# Antibody Fv mutants against the ferric uptake regulation protein

Target, the ferric uptake regulation protein from Betaproteobacteria: MEKFNNIAQLKDSGLKVTGPRLKILDLFETHAEEHLSAEDVYRILLEEGVEIGVATIYRVLTQFEQAGILQRHHFETGKAVYELDKGDHHDHIVCVKCGEVTEFHNPEIEALQDKIAEENGYRIVDHALYMYGVCSDCQAKGKR

Starting Fv, with heavy and light chains each numbered sequentially: VH: EVTLKESGPALVKPTQTLTLTCTFSGFSLSTDDVGFGWIRQPPGKALEWLANIFLDDIKQYNPSLKNRLTISKDTSKNQVVLTMTNMDPVDTATYYCARGYNWAFDVWGQGTMVTVSS VL: DIQMTQSPSSLSASVGDRVTITCLASEDVYKVLAWYQQKPGKAPKLLIYAASKLQSGVPSRFSGSGSGTDYTLTISSLQPEDFATYYCQQYLNLPLTFGGGTKVEIK

Computed backbone of the complex, before any changes:
């Protein structure tokens, strides 16, 4: 079902349909809740027996970000990661020990951000909130 | 036959901006998977990757230097250009341009030595 | 960043010797690794890509092997023209990084 929708999605985004683009788009749709680096994409495809060069993967990820298919994040703890562009705003908590990413949205935090901006003479047009901590699994292993 | 040749100043003063040009022949910038990179080598030291550019204008920079580097191409002249700002004596090196597929560099220029001193 | 550590930093060998050079990556590079040869005053030359694939025009005495973090360049019978410095390079992830080099000298 989704494979034919992917052909249409690539065309609607102004991208030529290629094997690598279809394969990578399908990969993100089957991993829709994950944040994946180019290395992660390469590793997953390699485990599936698919050979796509790493530079090709980086180029495709960049093209998908530019076309609005993917959203790119560059967390302070590591390399750039990508996810499907869901069209909604959310914030991130990153585990500094294992790299686990938790997404959240809290209207009270959004209201405080607006209040702070107004108090300083600004109107918010965009923002990104990244928090860095230690996840419960890593705390259980004695990592602080 | 594919060839690459670097050109630019041999001597640059600290704080100045370096501009290096790579002129290529024996192929065109018509192949999407062909990329060009800049790599430098300080005297007696290891190679350091600086930047890449592909035909589709996708650009990549070494993050330790990203605020100082700009890479561009001029397809009408078969040229790739690297600009590096705020030069310092530690940037003294031989600068190579190279062609690559998937970030392995299969054709290199002879390199150009750039000395940064007052 | 993926750090590449080469060993040894230098070695002495005679024509006809089998030479082995090691490259250790700080994390798994999934065989996305190249080897280069560089002679004094010359640009590097690609020998091996994808850890084990021989570049066109490179003599068959050169071979690459390894997986995970551990990679090896082997010269099965050293020739006079093989006295040079050898570099490994990972190209799995940005920034692209090279090893410190291994100088192969005449004994």
């Amino acid at each position: 079902m989704e494979k034919f929708n992917n052909i249409a999605q690539l065309k609607d985004s102004g991208l030529k349909v290629t094997g690598p683009r279809l394969k990578i788009l399908d990969l993100f749709e089957t991993h829709a809740e994950e944040h994946l680096s180019a290395e992660d994409v390469y590793r997953i495809l390699l485990e599936e027996g698919v050979e796509i060069g790493v530079a090709t993967i980086y180029r495709v990820l960049t093209q998908f970000e530019q076309a609005g298919i993917l959203q790119r994040h560059h967390f302070e703890t590591g390399k750039a990661v990508y996810e499907l562009d869901k069209g909604d705003h959310h914030d991130h908590i990153v585990c500094v020990k294992c790299g686990e990413v938790t997404e959240f949205h809290n209207p009270e935090i959004e209201a405080l951000q607006d209040k702070i901006a107004e108090e300083n003479g600004y109107r918010i047009v965009d923002h990104a909130l990244y928090m860095y901590g230690v996840c419960s699994d890593c705390q259980a292993k004695g990592k602080r | 036959e594919v060839t690459l040749k670097e050109s630019g100043p041999a001597l640059v003063k600290p704080t100045q901006t370096l501009t290096l040009t790579c002129t290529f022949s024996g192929f065109s910038l018509s192949t999407d998977d062909v990329g060009f990179g800049w790599i430098r080598q300080p005297p007696g030291k290891a190679l350091e990757w600086l930047a890449n550019i592909f035909l589709d204008d996708i650009k990549q920079y070494n993050p330790s230097l990203k605020n100082r580097l700009t890479i561009s191409k001029d397809t009408s002249k078969n040229q790739v250009v690297l600009t590096m700002t705020n030069m310092d004596p530690v940037d003294t090196a031989t600068y190579y341009c190279a062609r690559g597929y998937n970030w392995a560099f299969d054709v290199w220029g002879q390199g150009t030595m750039v000395t940064v001193s007052s | 960043d993926i750090q590449m550590t080469q060993s040894p930093s230098s070695l002495s060998a005679s024509v006809g010797d089998r030479v082995t050079i090691t490259c250790l990556a700080s994390e798994d590079v999934y065989k996305v690794l190249a080897w280069y040869q560089q002679k004094p005053g010359k640009a590097p030359k690609l020998l091996i890509y994808a850890a084990s694939k021989l570049q066109s025009g490179v003599p068959s005495r050169f071979s690459g092997s390894g997986s995970g973090t551990d990679y090896t360049l082997t010269i099965s019978s050293l020739q006079p023209e093989d006295f040079a410095t050898y570099y490994c390079q990972q190209y799995l992830n940005l920034p692209l990084t090279f090893g410190g080099g291994t100088k192969v000298e005449i004994k």

All structures and binding outcomes described here are computational predictions, not measurements.

## 1. Heavy D33W + light E27H

Heavy D33, in CDR-H1, forms a salt bridge with target R59, while light E27, in CDR-L1, has no stable target contact. The mutant comes out behind the starting baseline in the prediction. It cannot be placed reliably on the target, so its contacts are unknown, but tryptophan cannot supply the charge that paired with the arginine.

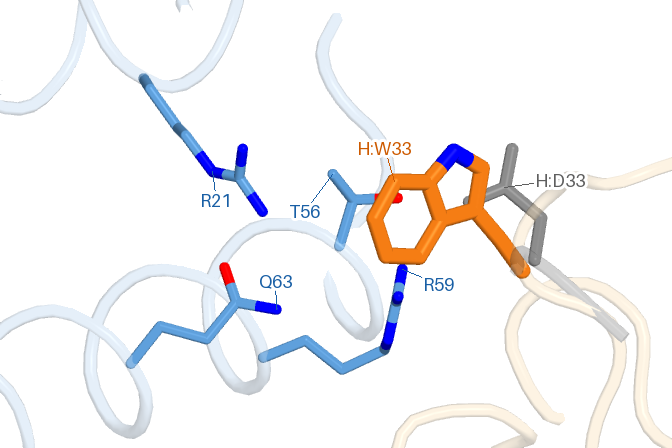
Heavy D33W laid onto the earlier pose, with the old side chain gray, the new one orange and target R21, T56, R59 and Q63 blue. These views use one predicted model apiece and draw its polar contacts as dashes; the description keeps to bonds found in a majority of the models.

## 2. Heavy W103F + light L92I

Heavy W103, in CDR-H3, rests against target V54, A55 and Y58, and light L92, in CDR-L3, against target E39 and Y42. The pair is predicted to be strongly advantageous and enters the baseline.

Both new residues keep the same partners. Nearby, heavy N102 trades its hydrogen bonds to target T56 for bonds to the backbone of target V54 and A55, and the light L94 backbone gains one to target Y58. The smaller ring may let the loops settle better, although neither mutation can be credited alone.

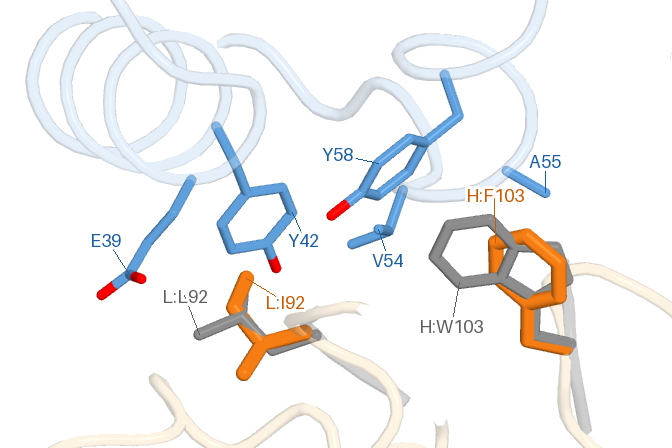
Heavy W103F + light L92I with target E39, Y42, V54, A55 and Y58.

## 3. Heavy T31N + heavy G35L

Neither heavy T31 nor heavy G35, both in CDR-H1, consistently touches the target. The combination is computed to be favorable, and both mutations are carried forward. Heavy N31 remains out of contact, and heavy L35 only grazes target A55. These contacts explain little, though leucine might fill space beneath the binding loops.

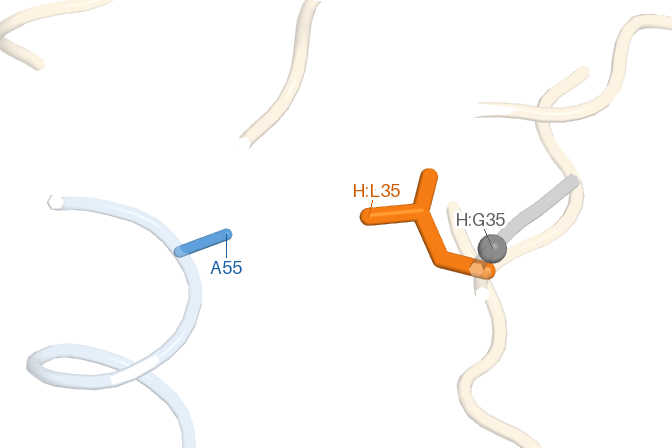
Heavy G35L with target A55.

## 4. Heavy D56K + light N93E

Heavy D56, in CDR-H2, makes a salt bridge with target R59 and a hydrogen bond to target Q63. Light N93, in CDR-L3, lies against target E39 and hydrogen-bonds to it. Together the mutations are predicted to be severely damaging.

Neither new residue holds a contact, and the pose shifts: heavy F54 moves from target R59 to Y58, heavy L55 meets both, and heavy I58 leaves target R59 and T62. Repulsion is a likely cause, since each mutation introduces the same charge as its former partner.

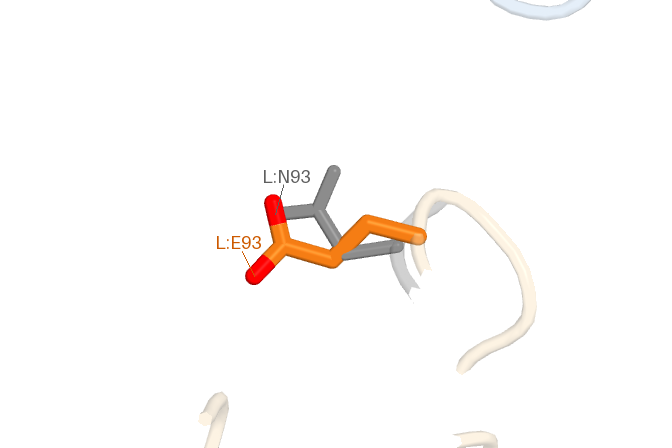
Light N93E, with the old binder laid onto the new pose.

## 5. Heavy F103N + light L94V

Heavy F103 covers target V54, A55 and Y58. Light L94, in CDR-L3, also packs against that tyrosine and bonds to it through the backbone. The prediction puts this mutant far behind the baseline.

Both positions disengage, and heavy N102 loses its bonds to the target backbone. A new salt bridge from light K53 to target E51 and contact between light I92 and target V54 do not compensate. Asparagine is probably too small and polar for this hydrophobic patch.

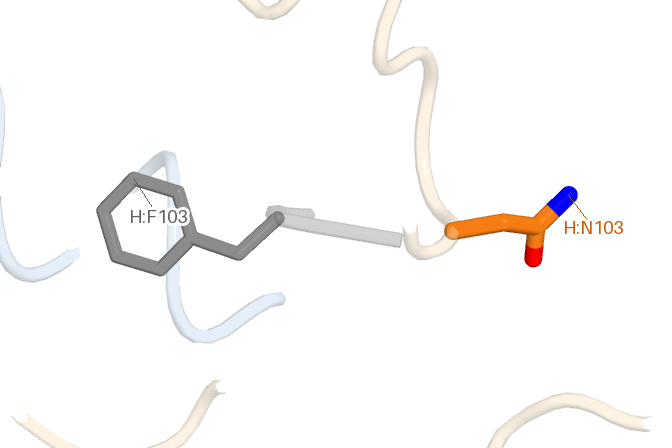
Heavy F103N, with the old binder laid onto the new pose.

## 6. Heavy D32P + light L94T

Heavy D32, in CDR-H1, only brushes target K16 and R59, while light L94 engages target Y58. This mutant is computed to be unfavorable. Heavy P32 gains packing and a backbone hydrogen bond with target R59, and light T94 keeps both interactions with target Y58. The contacts do not explain the loss; proline's rigidity or threonine's polarity may contribute.

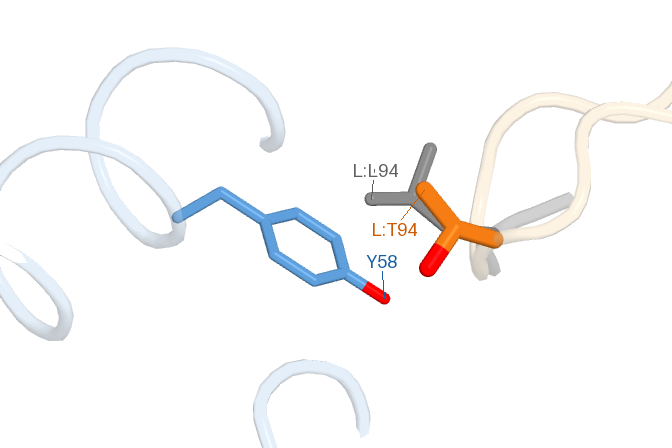
Light L94T with target Y58.

## 7. Heavy D33G + light L94H

In the baseline, heavy D33 hydrogen-bonds to target T56 and pairs with target R59, and light L94 lies against target Y58. The change is predicted to be damaging. Heavy G33 loses contact, although neighboring heavy D32 takes up a salt bridge with target R59. Light H94 keeps the interactions with target Y58 and adds a hydrogen bond. These gains apparently do not replace what the original side chains provide.

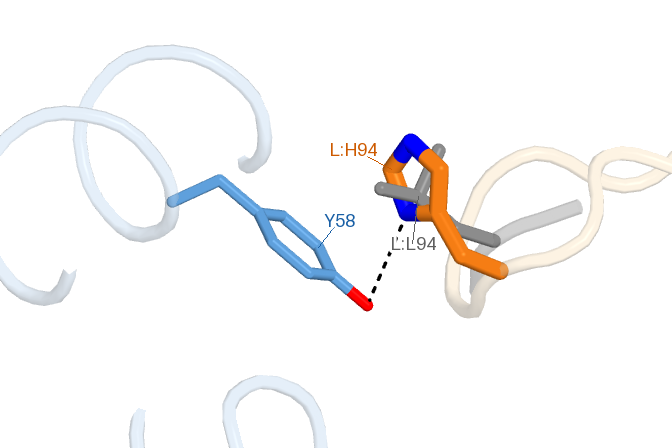
Light L94H with target Y58.

## 8. Light N93K + light L94T

Light N93 and L94 contact target E39 and Y58, respectively, each through packing and a hydrogen bond. The mutant comes out behind in the prediction. Light K93 forms a salt bridge with target E39, but light T94 no longer holds the tyrosine. A surface charge pair, which competes with water, may be a poor exchange for that contact.

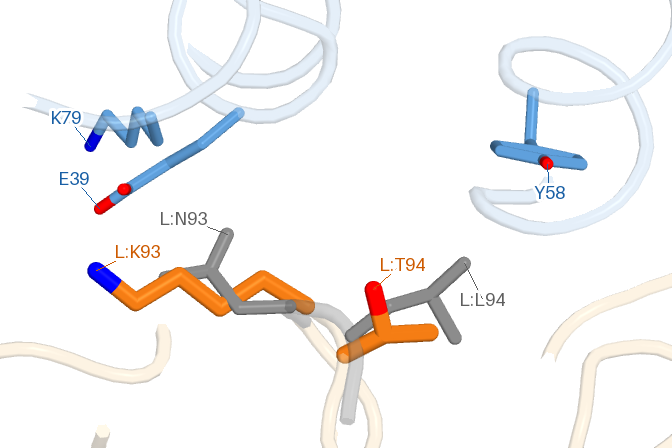
Light N93K + light L94T with target E39, Y58 and K79.

## 9. Heavy F54L + heavy I58V

In CDR-H2, heavy F54 touches target A55 and R59, and heavy I58 spans target R59, T62 and Q63. The pair is computed to be unfavorable. Heavy L54 retains only target R59, and heavy V58 only target T62. Both remain hydrophobic, so the likely cost is reduced coverage of the target helix.

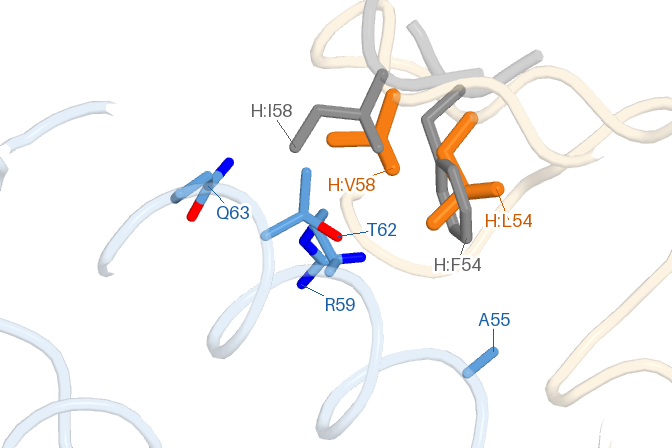
Heavy F54L + heavy I58V with target A55, R59, T62 and Q63.

## 10. Heavy L35F + heavy I58N

Heavy L35 just reaches target A55, while heavy I58 lies along target R59, T62 and Q63. In the prediction, the mutant falls far behind the baseline. The pose shifts, heavy F35 makes no lasting contact, and heavy N58 keeps target R59 and T62 but loses Q63. The ring may crowd the loops, and asparagine probably offers a poorer packing surface than isoleucine.

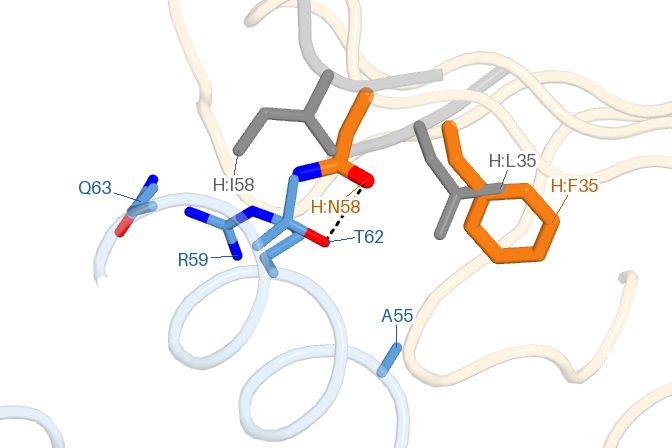
Heavy L35F + heavy I58N with target A55, R59, T62 and Q63.

## 11. Heavy I58N + light L94V

Heavy I58 and light L94 meet the same target helix, the former at R59, T62 and Q63 and the latter at Y58. Their replacement is computed to be highly unfavorable. Heavy N58 again loses target Q63, though it adds a hydrogen bond to target T62, and light V94 keeps its interactions with target Y58. Both mutants carrying heavy I58N suffer large losses, which suggests a need for nonpolar bulk there without isolating it.

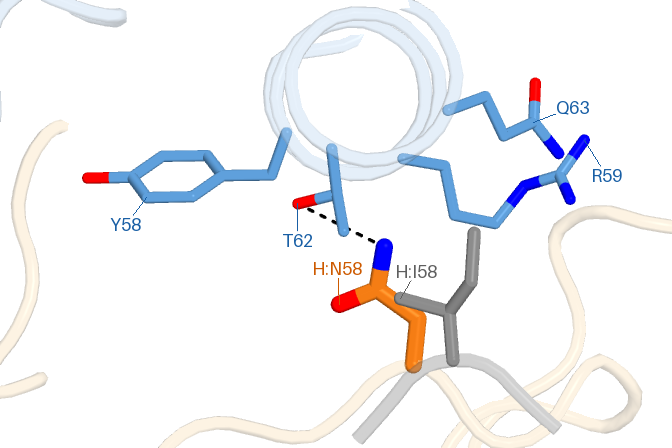
Heavy I58N with target Y58, R59, T62 and Q63.

## 12. Heavy Q60W + heavy F103R

Heavy Q60, in CDR-H2, has marginal contact with target Y58, and heavy F103 sits on target V54, A55 and Y58. The mutations are predicted to be very damaging. No reliable pose emerges from which to read contacts. Plausibly, arginine is ill suited to a hydrophobic patch near target R59, and tryptophan's bulk may add to the problem.

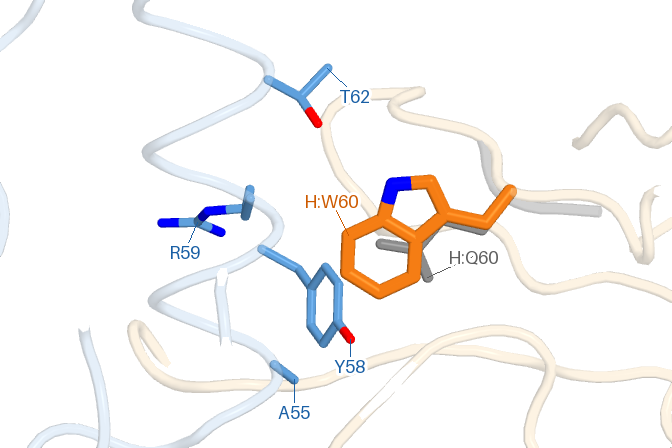
Heavy Q60W with target A55, Y58, R59 and T62.

## 13. Heavy D32Q + light E27N

Heavy D32 skims target K16 and R59, while light E27 sits near the similarly charged target E39. The pair is predicted to be tolerated, with essentially no change, and is not carried forward. Heavy Q32 makes a backbone hydrogen bond to target R59, and light N27 has no persistent contact. Either these acids matter little or the two effects cancel.

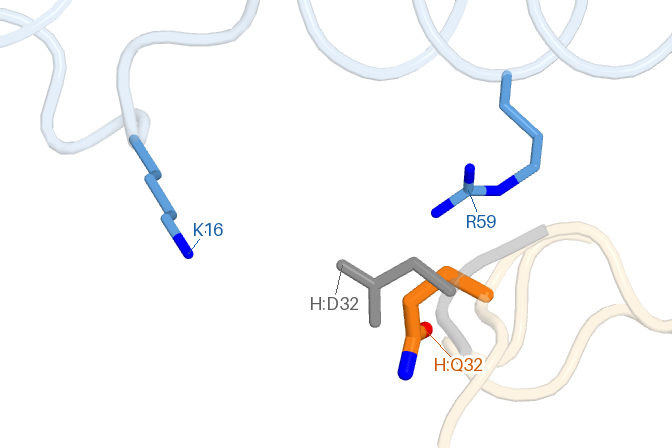
Heavy D32Q with target K16 and R59.

## 14. Heavy F54L + light N93R

Heavy F54 packs against target A55 and R59, and light N93 hydrogen-bonds to target E39. This mutant comes out far behind in the prediction. Its placement is too uncertain to assign contacts. Losing the aromatic ring may reduce packing, and arginine may be too long for its site despite complementing the charge of target E39.

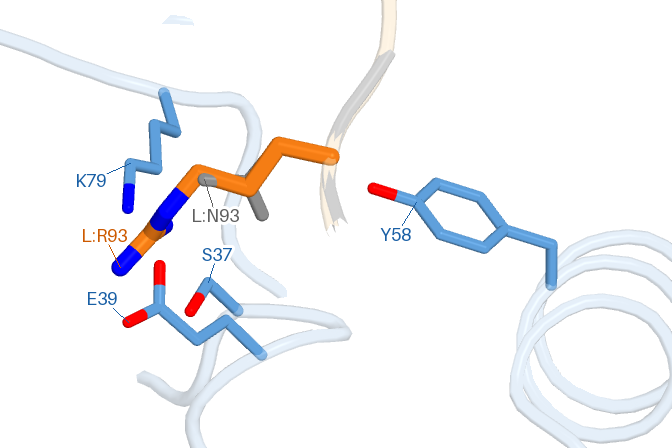
Light N93R laid onto the earlier pose, with target S37, E39, Y58 and K79.

## 15. Heavy Q60L + heavy N102D

Heavy Q60 lightly contacts target Y58. Heavy N102, in CDR-H3, rests on target G53 and bonds to the backbone of target V54 and A55. The mutant comes out ahead in the prediction and becomes the baseline.

Heavy D102 keeps those contacts, and heavy L60 grazes target Y58 and T62. Heavy K66, in the framework, now approaches the similarly charged target R72. Target V54 and A55 begin a helix, where free backbone NH groups generally suit a negative charge. Aspartate may therefore cap it better, though its effect is not separated from leucine's.

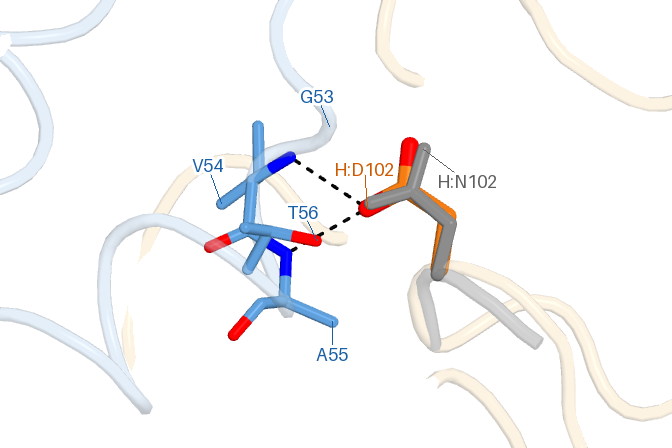
Heavy N102D with target G53, V54, A55 and T56.

## 16. Heavy F54I + light L94P

Heavy F54 covers target A55 and R59, while light L94 holds target Y58 through both side chain and backbone. The result is computed to be strongly unfavorable.

Heavy I54 keeps only target R59. Light P94 still touches target Y58 but loses the hydrogen bond, consistent with proline's lack of a backbone NH. Heavy D56 also loses its bonds to target R59 and Q63, and heavy I58 leaves target Q63, suggesting that the disturbance spreads along CDR-H2.

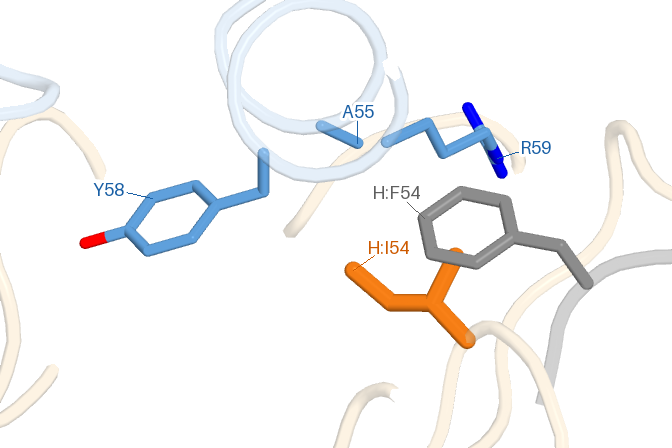
Heavy F54I with target A55, Y58 and R59.

## 17. Heavy L35G + light L94P

Heavy L35, here returned to glycine, has slight contact with target A55, and light L94 engages target Y58. The combination is predicted to be damaging. Heavy G35 is out of contact, light P94 again packs without the backbone bond, and light N93 switches from target E39 to Y58. Both reduced loop support and the rearranged CDR-L3 contacts could contribute.

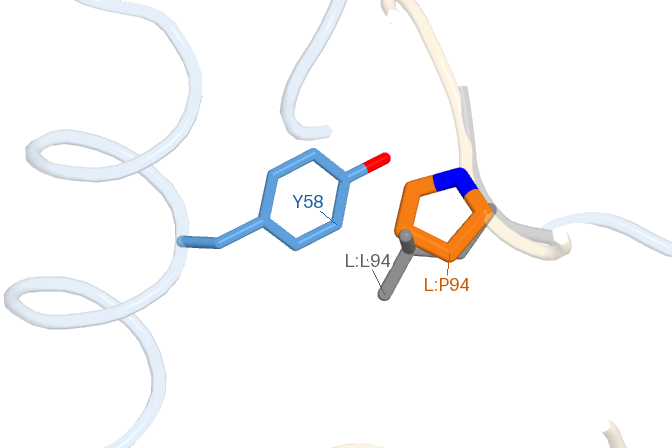
Light L94P with target Y58.

## Final design and target preferences

Mutant 15 is the best design, carrying heavy T31N + G35L + Q60L + N102D + W103F and light L92I. It comes out far ahead of the start in the prediction, with a moderately confident interface.

Final sequence: VH: EVTLKESGPALVKPTQTLTLTCTFSGFSLSNDDVLFGWIRQPPGKALEWLANIFLDDIKLYNPSLKNRLTISKDTSKNQVVLTMTNMDPVDTATYYCARGYDFAFDVWGQGTMVTVSS VL: DIQMTQSPSSLSASVGDRVTITCLASEDVYKVLAWYQQKPGKAPKLLIYAASKLQSGVPSRFSGSGSGTDYTLTISSLQPEDFATYYCQQYINLPLTFGGGTKVEIK

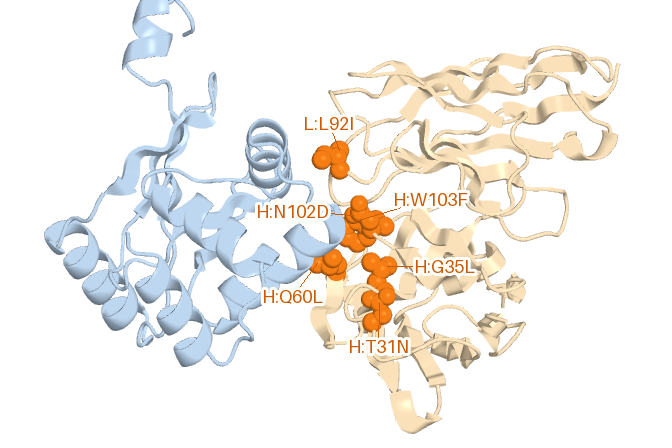
The final complex, with the target pale blue, the binder pale orange and side chains that differ from the start as orange spheres.

The predictions favor hydrophobic coverage of the target helix that begins at V54: phenylalanine at heavy 103 and 54, isoleucine at heavy 58, and leucine at light 94 with its backbone bonded to target Y58. Around this core they favor aspartates, at heavy 33 and 56 for target R59 and at heavy 102 for the start of the helix. Light Y30, V32 and I92 provide packing around target Y42, and neutral light N93 bonds to target E39. Leucines at heavy 35 and 60 accompany gains but make little contact.

The predictions disfavor removing the acids that pair with target R59, placing polar or charged residues at heavy 103, shrinking heavy 54 or 58, and putting either charge at light 93. Every mutant replacing light L94 also falls behind, and an added hydrogen bond or salt bridge does not by itself signal improvement. Because all mutations come in pairs, these preferences for individual positions remain inferences.